A tyrosine on one helix of GlpE, a bacterial thiosulfate sulfurtransferase, lies where both chains of our starting antibody Fv meet this target.

The target: MSTFKHLSVDQAQQLLQDDNCQIVDIRDQQSYSLNHIEGATHLHNENVAGFVDAADKNAPLIVYCYHGNSSQGAAQYFANQGFAEVYSMDGGFEQWRQLYPSVSDN

The starting Fv: VH: QVQLVESGGGVVQPGRSLRLSCASSGFTYDDVGMHWVRQPPGKGLEWVAFISSDGSKKYYSDSVKGRFTISRDNSKNTVYLQMNSLRAEDTALYYCARPDEDDLFSTLMLYWGQGTLVTVSS VL: EIVLTQSPSSLSASVQDRVTITCRASQVVSVFLAWFQQKPGKAPKLLIYAGILLQSGVPSRFRGSGSGTDFTLTISSLQPEDFATYYCQQYYSFPLTFGGGTKVDIK

Backbone model:
């Protein structure tokens, strides 16, 4: 059975240097709009199927939430959808924003 | 410190109506989907209804569809279950439950209240 | 409607026994299966989600396995506080459904 791996915030920052790496934010819409990791796609229950259908499943995928808990369930889902290299970012966005830059919609 | 509190249970006759409330407090974000789950005395758990965070999507078990209506007032952080045409088989302890605020699918029942008892008898 | 069939419906076990409970879905539910523990007079408590993931604060003696239609909850060394009723629950599609429960009693 396919599964995901844990990734620290520092490891995530390094992996995102790879242009091929995909990153998704599963927090609520308002929090994503206020700030998020550059390049992150906002996912929710209404668009996740379209994302899975369109995504390159051989490219690395980083999943993050607020604190790194809920992203594990989502990462396991993506691993079972055939994503070959899936990570859940420990510490979530709350730890990321203490160490690295973020962007906002608008 | 997070808490879900159900209220509005009681003893009612068949065919009557009752409205349950589920008030949430202590959560950082309340804009999440909410569930009602019931448990008849001495029996198993039965999912009853779900309402999406903005109230736009509602789902019901077949056993209650057409008789129960789930609704919410986000300004009060409260979800309601209007139960019409009550039957003896609706007798149960009614729980509300919710996911964490960043659950991708908004359907995992992580937090539960302690329940409110509804008894439907002649 | 997706029917979840739990097996066994009850069992008796001693402290430190290995306990295995199965849940079979009538249709594929992918990884969207949760396990709950319920003690008398208490609300259910989430143990396992996404088929295999341990909820925060749940002892590591609890283990979920399986995907698709066949799921298993294993308690590797039963403790006195584990005597309870266990439910599986699918959250793949509405209507959401629970299994019939497995009561774990002291032998």
């Amino acid at each position: 059975m396919s599964t995901f791996k844990h990734l620290s915030v520092d490891q995530a920052q390094q992996l995102l240097q790879d242009d091929n790496c995909q990153i998704v934010d599963i927090r609520d819409q308002q929090s994503y709009s206020l700030n998020h990791i550059e390049g992150a796609t906002h996912l929710h229950n209404e668009n996740v199927a379209g994302f899975v259908d369109a995504a390159d499943k051989n490219a690395p995928l980083i999943v993050y939430c607020y604190h790194g808990n809920s992203s594990q369930g989502a990462a396991q889902y993506f691993a079972n959808q055939g994503f070959a290299e899936v990570y859940s970012m420990d510490g979530g966005f709350e730890q990321w924003r203490q160490l690295y830059p973020s962007v906002s919609d608008n | 410190q997070v808490q879900l509190v159900e209220s509005g249970g009681g003893v009612v006759q068949p065919g009557r109506s009752l409205r349950l409330s589920c008030a949430s407090s202590g959560f950082t974000y309340d804009d999440v989907g909410m569930h009602w789950v019931r448990q008849p005395p001495g029996k198993g758990l039965e999912w009853v209804a779900f309402i999406s965070s903005d109230g736009s999507k509602k789902y019901y078990s077949d056993s209650v569809k057409g008789r129960f209506t789930i609704s919410r007032d986000n300004s009060k952080n409260t979800v309601y279950l209007q139960m019409n045409s009550l039957r003896a088989e609706d007798t149960a302890l009614y729980y509300c439950a919710r996911p964490d605020e960043d659950d991708l699918f908004s359907t995992l029942m992580l937090y539960w209240g302690q329940g409110t008892l509804v008894t439907v008898s002649s | 409607e997706i029917v979840l069939t739990q097996s066994p419906s009850s069992l008796s076990a001693s402290v430190q026994d290995r306990v295995t409970i199965t849940c079979r879905a009538s249709q594929v539910v992918s990884v969207f299966l949760a396990w709950f523990q319920q003690k008398p007079g208490k609300a259910p408590k989430l143990l396992i989600y996404a088929g295999i993931l341990l909820q925060s604060g749940v002892p590591s003696r609890f283990r979920g396995s399986g995907s698709g239609t066949d799921f298993t909850l294993t308690i590797s060394s039963l403790q006195p506080e584990d005597f309870a009723t266990y439910y599986c629950q699918q959250y793949y599609s509405f209507p959401l459904t629970f299994g019939g429960g497995t009561k774990v009693d002291i032998k």

Numbering runs sequentially along each chain. Every structure and change in binding here is computed, with nothing measured.

That tyrosine is target Tyr77. Nearby, the heavy-chain CDR-H3 loop reaches a hydrophobic patch around target Ile26 and a polar stretch around target Ser70. Each variant is built on the best design so far, called the parent.

Q: Light-chain Tyr49, in the framework, grazes target Asn69, Gln72 and Gly73. Is Tyr49 to Pro likely to hurt the interaction?

A: Yes, it is predicted to hurt, and the parent stays. No reliable pose emerges. Proline removes the aromatic ring and may distort the backbone leading into CDR-L2.

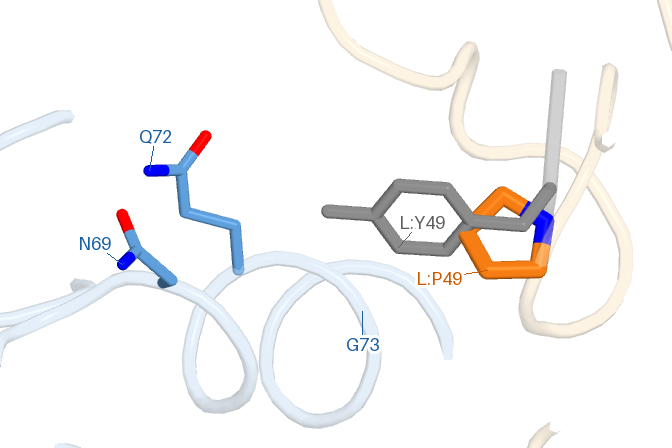
Light-chain Tyr49 to Pro, with the old side chain gray, the new one orange, and target Asn69, Gln72 and Gly73 blue. These views use one predicted model apiece and draw its polar contacts as dashes; the description keeps to bonds found in a majority of the models.

Q: Light-chain Leu53, in CDR-L2, rests against target Phe4 and Gln72. Would Leu53 to Val bind better or worse?

A: Better, by prediction, and this becomes the parent. Valine keeps target Gln72 and trades Phe4 for Gln76. Light-chain Tyr49 gains a hydrogen bond to the backbone of target Asn69, and light-chain Ser67 meets target Met1. Perhaps the shorter side chain lets the light chain settle closer.

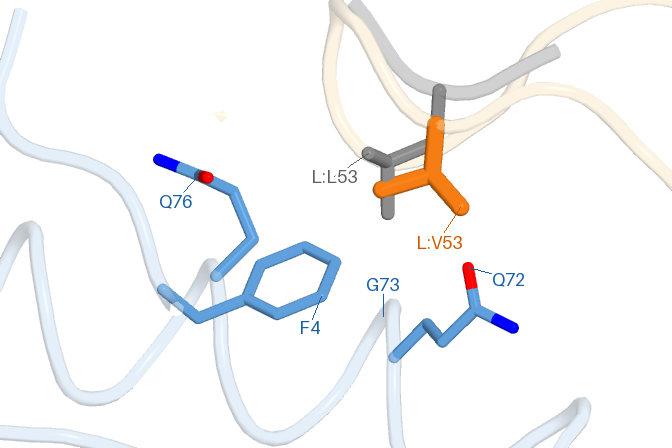
Light-chain Leu53 to Val, with target Phe4, Gln72 and Gln76.

Q: In CDR-H3, heavy-chain Asp102 contacts target Cys65 and hydrogen-bonds to Ser70 and the Tyr66 backbone. Heavy-chain Asp103 brushes target Ser70, and heavy-chain Phe105 lies against target Val48 and Tyr77. What is the combined effect of Asp102 to Glu, Asp103 to Asn and Phe105 to Tyr?

A: Negative, as computed. Heavy-chain Glu102 loses the aspartate's hydrogen bonds, although Asn103 bonds to target Ser70 and heavy-chain Tyr105 keeps the ring's partners. Glutamate may be too long here, but we cannot single out one mutation.

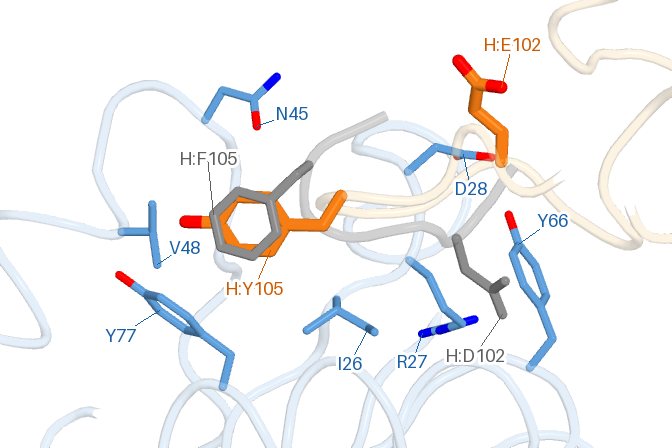
Heavy-chain Asp102 to Glu and Phe105 to Tyr, with target Val48, Tyr66 and Tyr77.

Q: Heavy-chain Glu101, also in CDR-H3, leans on target Tyr66. Does Glu101 to Ser tighten or loosen the modelled complex?

A: It loosens it greatly, leaving no dependable pose. In this parent the longer side chain may help position the loop, though the contacts do not explain so large a drop.

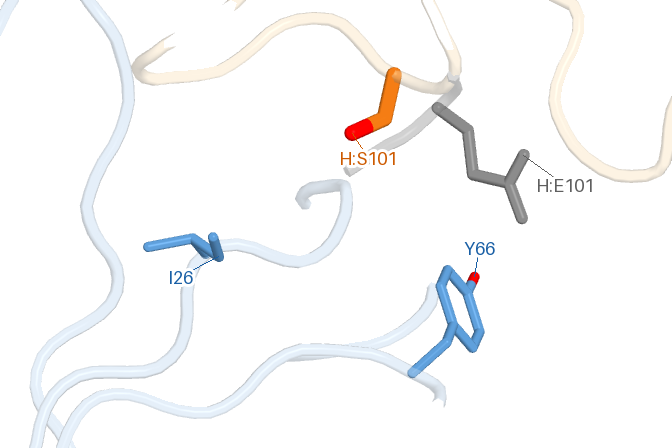
Heavy-chain Glu101 to Ser, laid onto the parent's pose beside target Ile26 and Tyr66.

Q: Light-chain Phe32, in CDR-L1, presses against target Tyr77. Should we expect Phe32 to Glu to hurt?

A: Yes, predicted binding falls sharply. Glutamate only skims target Tyr77, and light-chain Val31 loses that contact too. A charged carboxylate is probably a poor substitute for a ring against this aromatic surface.

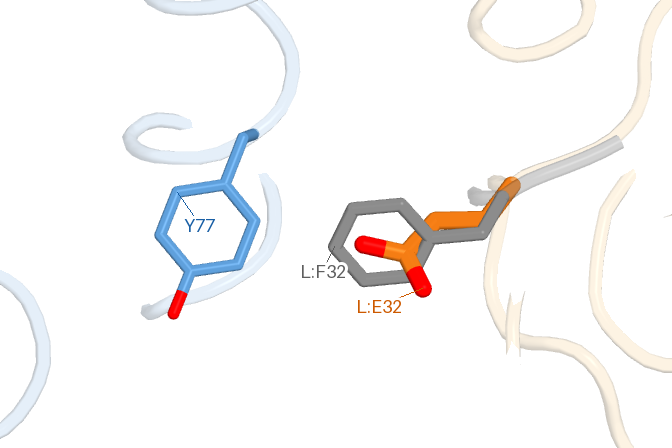
Light-chain Phe32 to Glu, with target Tyr77.

Q: Heavy-chain Leu104, in CDR-H3, nestles among target Ile26, Leu43, His44, Ala74 and Phe78, its backbone hydrogen-bonded to that of target Asn45. Does Leu104 to Ile bind better or worse?

A: Far worse, by prediction, and the Fv cannot be placed with confidence. The two residues are isomers, so shape is the likely cause: isoleucine branches next to the backbone, where it may crowd the loop.

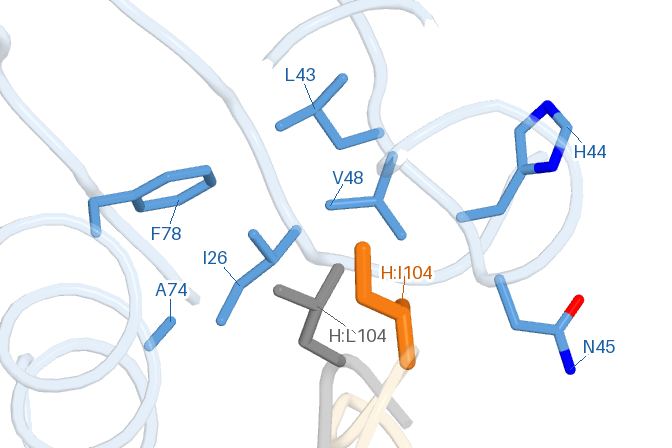
Heavy-chain Leu104 to Ile, with target Ile26, Leu43, His44, Asn45, Ala74 and Phe78.

Q: Heavy-chain Phe105 spans target Val48 and Tyr77. What is the effect of Phe105 to Ser?

A: Strongly negative in the computation, with no trustworthy pose. A small polar side chain presumably leaves that hydrophobic surface uncovered.

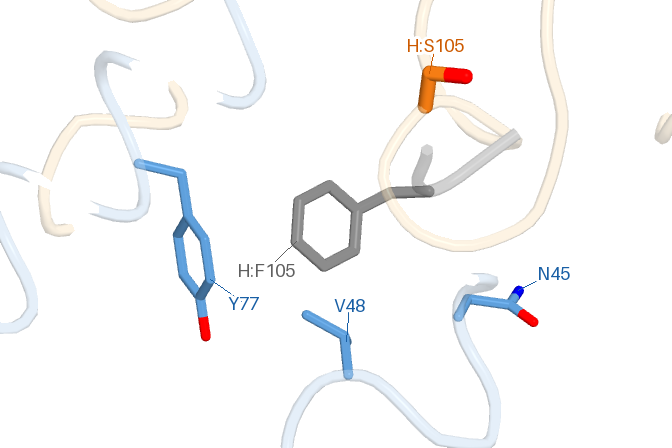
Heavy-chain Phe105 to Ser, laid onto the parent's pose beside target Asn45, Val48 and Tyr77.

Q: Return to heavy-chain Leu104, in its pocket between target Ile26 and Phe78. Does Leu104 to Phe tighten or loosen the complex?

A: It loosens the modelled complex, which adopts a different pose. Phenylalanine contacts target Ile26, Leu43 and His44 but not Ala74 or Phe78, and its backbone now bonds to target Ile26. The ring may be too bulky to sit as leucine does.

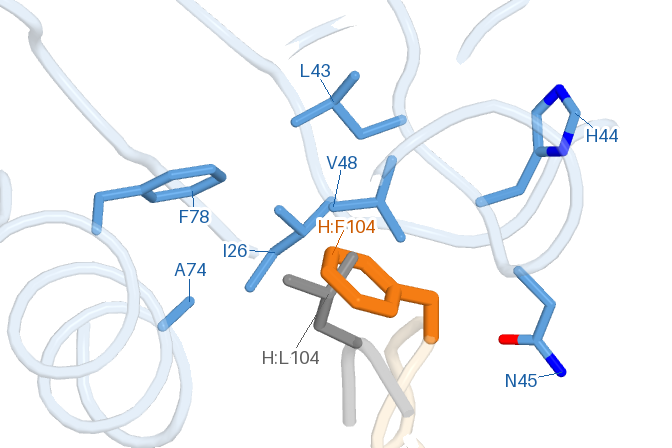
Heavy-chain Leu104 to Phe, with target Ile26, Leu43, His44, Ala74 and Phe78.

Q: Light-chain Ile52, in CDR-L2, touches target Met1 and Gln76. Is Ile52 to Tyr likely to do harm?

A: Yes, the predicted loss is large. Tyrosine just reaches target Asn80, the pose shifts, and heavy-chain Asp102 loses its bond to the backbone of target Tyr66. Extra bulk in one loop seems to disturb the other chain's fit.

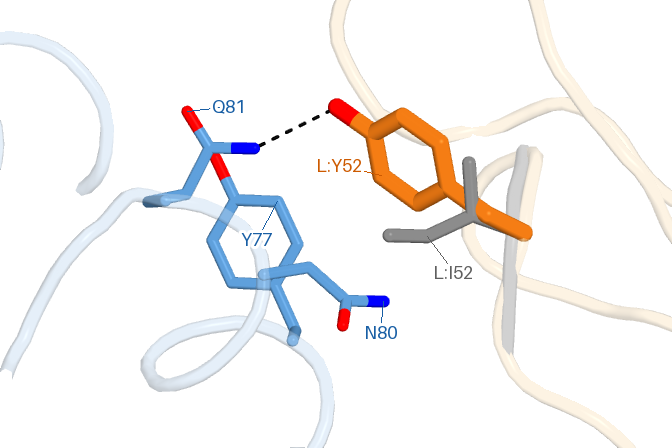
Light-chain Ile52 to Tyr, with the parent laid onto the new pose near target Tyr77, Asn80 and Gln81.

Q: Suppose we make heavy-chain Phe105 to Tyr alone, adding a hydroxyl to the ring that meets target Val48 and Tyr77. Better or worse?

A: Much worse, as computed. The Fv docks differently, with the tyrosine against target Ala74 and hydrogen-bonded to its backbone. The hydroxyl may be awkward to bury in the original seat. The earlier triple variant keeps that seat and suffers less, so neighbouring residues probably matter.

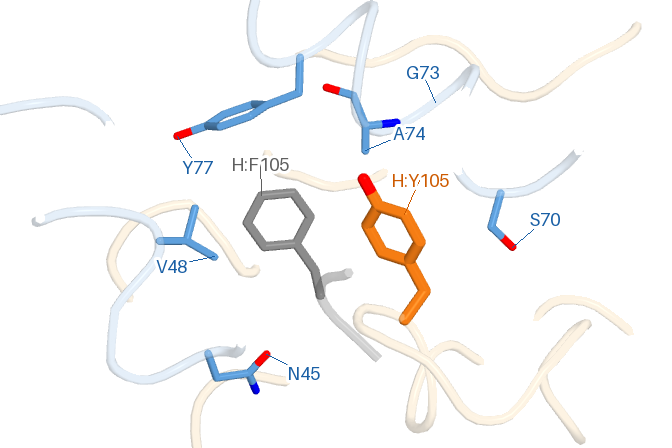
Heavy-chain Phe105 to Tyr, with target Val48, Ala74 and Tyr77.

Q: Light-chain Ala50, in CDR-L2, sits against target Gln76. What is the effect of Ala50 to Gln?

A: Very negative for predicted binding, and no convincing pose is found. There is probably little room for a long side chain so near the helix.

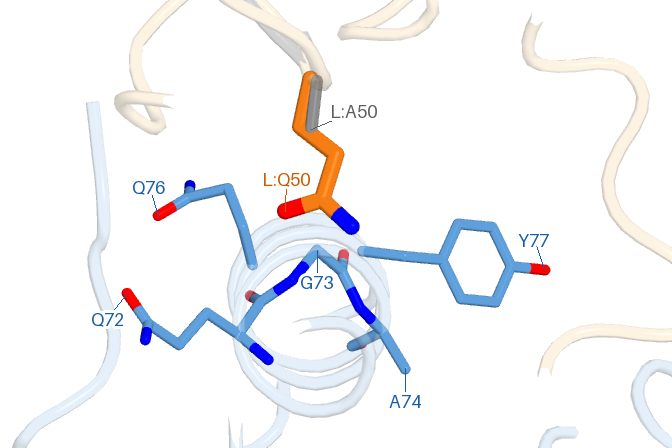
Light-chain Ala50 to Gln, laid onto the parent's pose beside target Gln72, Gly73, Gln76 and Tyr77.

Q: Does heavy-chain Phe105 to Asn, which puts an amide where the ring meets target Val48 and Tyr77, tighten or loosen the complex?

A: It loosens the modelled complex severely, leaving the pose uncertain. Taken with serine and tyrosine, this suggests the position needs both bulk and a nonpolar surface.

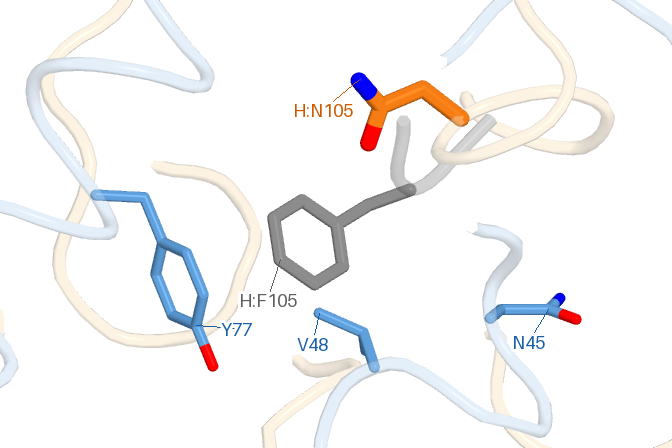
Heavy-chain Phe105 to Asn, with target Asn45, Val48 and Tyr77.

Q: In the parent, light-chain Tyr49 covers target Gly73 and bonds to the backbone of target Asn69. Will Tyr49 to His hurt?

A: No, it is expected to help, and this variant becomes the parent. Histidine hydrogen-bonds to target Asn69, while light-chain Ala50 moves from target Gln76 to Gly73. Light-chain Val31 gains target Gln76, and heavy-chain Leu104 gains target Val48. A smaller ring may allow a snugger fit.

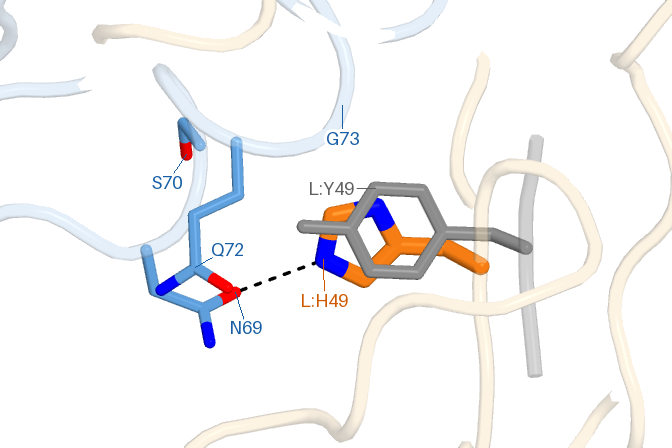
Light-chain Tyr49 to His, with target Asn69, Ser70, Gln72 and Gly73.

Q: Heavy-chain Glu101 now only grazes target Ile26, Arg27, Asp28 and Tyr66. Light-chain Ser30, in CDR-L1, hydrogen-bonds to target Asn80, and light-chain His49 to target Asn69. Is binding better or worse with heavy-chain Glu101 to Ser plus light-chain Ser30 to Asp and His49 to Phe?

A: Better, by prediction, and all three mutations pass into the parent. Light-chain Asp30 lies against target Tyr77 and bonds to Asn80 and Gln81, whose amides can donate hydrogen bonds to a carboxylate. Light-chain Phe49 covers target Gly73, and heavy-chain Ser101 meets target Tyr66. The aspartate may contribute, but no variant isolates it. Notice that the serine, so costly alone in an earlier parent, is accommodated here.

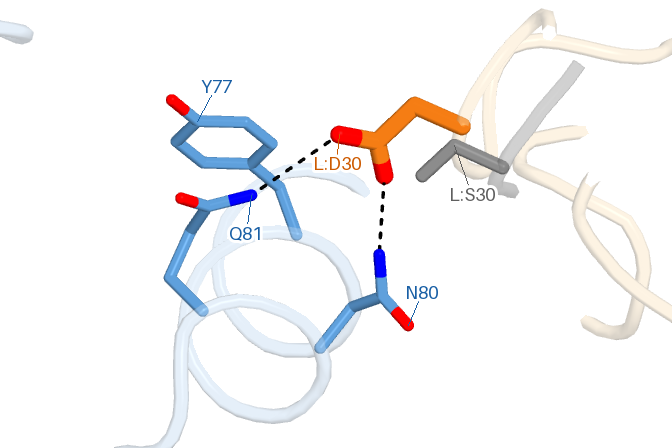
Light-chain Ser30 to Asp, with target Tyr77, Asn80 and Gln81.

Q: Heavy-chain Ser101 touches target Tyr66, heavy-chain Leu104 contacts target Ile26, His44, Asn45 and Val48, and light-chain Val53 meets target Phe4 and Gln72. What is the joint effect of Ser101 to Glu, Leu104 to Ile and Val53 to Leu?

A: Strongly negative in the prediction. Heavy-chain Glu101 gains hydrogen bonds to target Tyr66, His67 and Ser70, and light-chain Leu53 keeps valine's partners. But heavy-chain Ile104 meets only target Leu43 and His44, without leucine's backbone bond to target Ile26, and heavy-chain Lys57 loses its salt bridge to target Glu46. Isoleucine is a plausible suspect, given its result alone, though the blame may be shared.

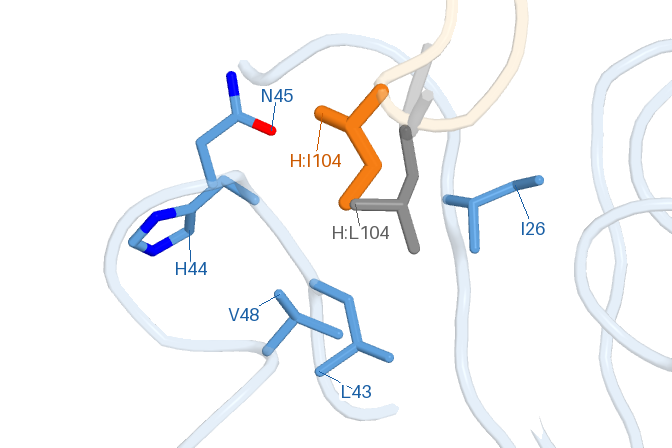
Heavy-chain Leu104 to Ile, with target Ile26, Leu43, His44, Asn45 and Val48.

The best design carries heavy-chain Glu101 to Ser and light-chain Ser30 to Asp, Tyr49 to Phe and Leu53 to Val. Its interface is confidently modelled, and it is predicted to bind far better than the start.

Its sequence: VH: QVQLVESGGGVVQPGRSLRLSCASSGFTYDDVGMHWVRQPPGKGLEWVAFISSDGSKKYYSDSVKGRFTISRDNSKNTVYLQMNSLRAEDTALYYCARPDSDDLFSTLMLYWGQGTLVTVSS VL: EIVLTQSPSSLSASVQDRVTITCRASQVVDVFLAWFQQKPGKAPKLLIFAGIVLQSGVPSRFRGSGSGTDFTLTISSLQPEDFATYYCQQYYSFPLTFGGGTKVDIK

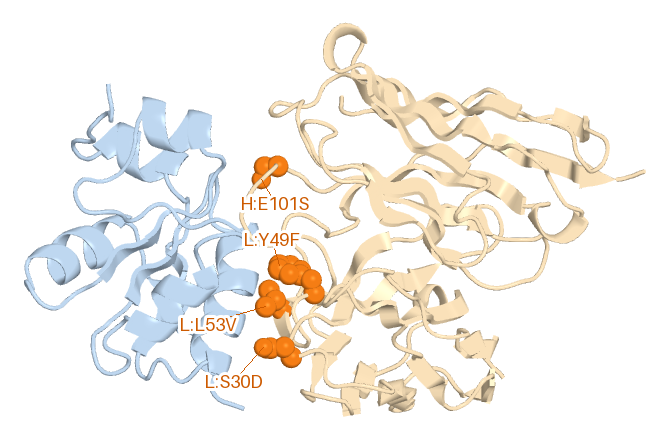
The whole final complex, with the target pale blue, the binder pale orange, and side chains that differ from the start as orange spheres.

So what does GlpE want from a binder? The predictions favor a closely fitted nonpolar core: leucine at heavy-chain 104 beside target Ile26, and phenylalanines at heavy-chain 105 and light-chain 32 against target Tyr77. Along the helix they favor modest side chains, namely light-chain Ala50, Ile52 and Val53, with histidine or, in combination, phenylalanine at light-chain 49.

Around that core, the favored design pairs light-chain Asp30 with target Asn80 and Gln81, heavy-chain Asp103 with target Ser70, and heavy-chain Lys57 with target Glu46. The choice at heavy-chain 101 appears to depend on context.

The predictions argue against isoleucine or phenylalanine at heavy-chain 104, polar groups at heavy-chain 105, a carboxylate at light-chain 32, added bulk at light-chain 50 or 52, and proline at light-chain 49. They favor preserving the core's fit over adding hydrogen bonds at its expense.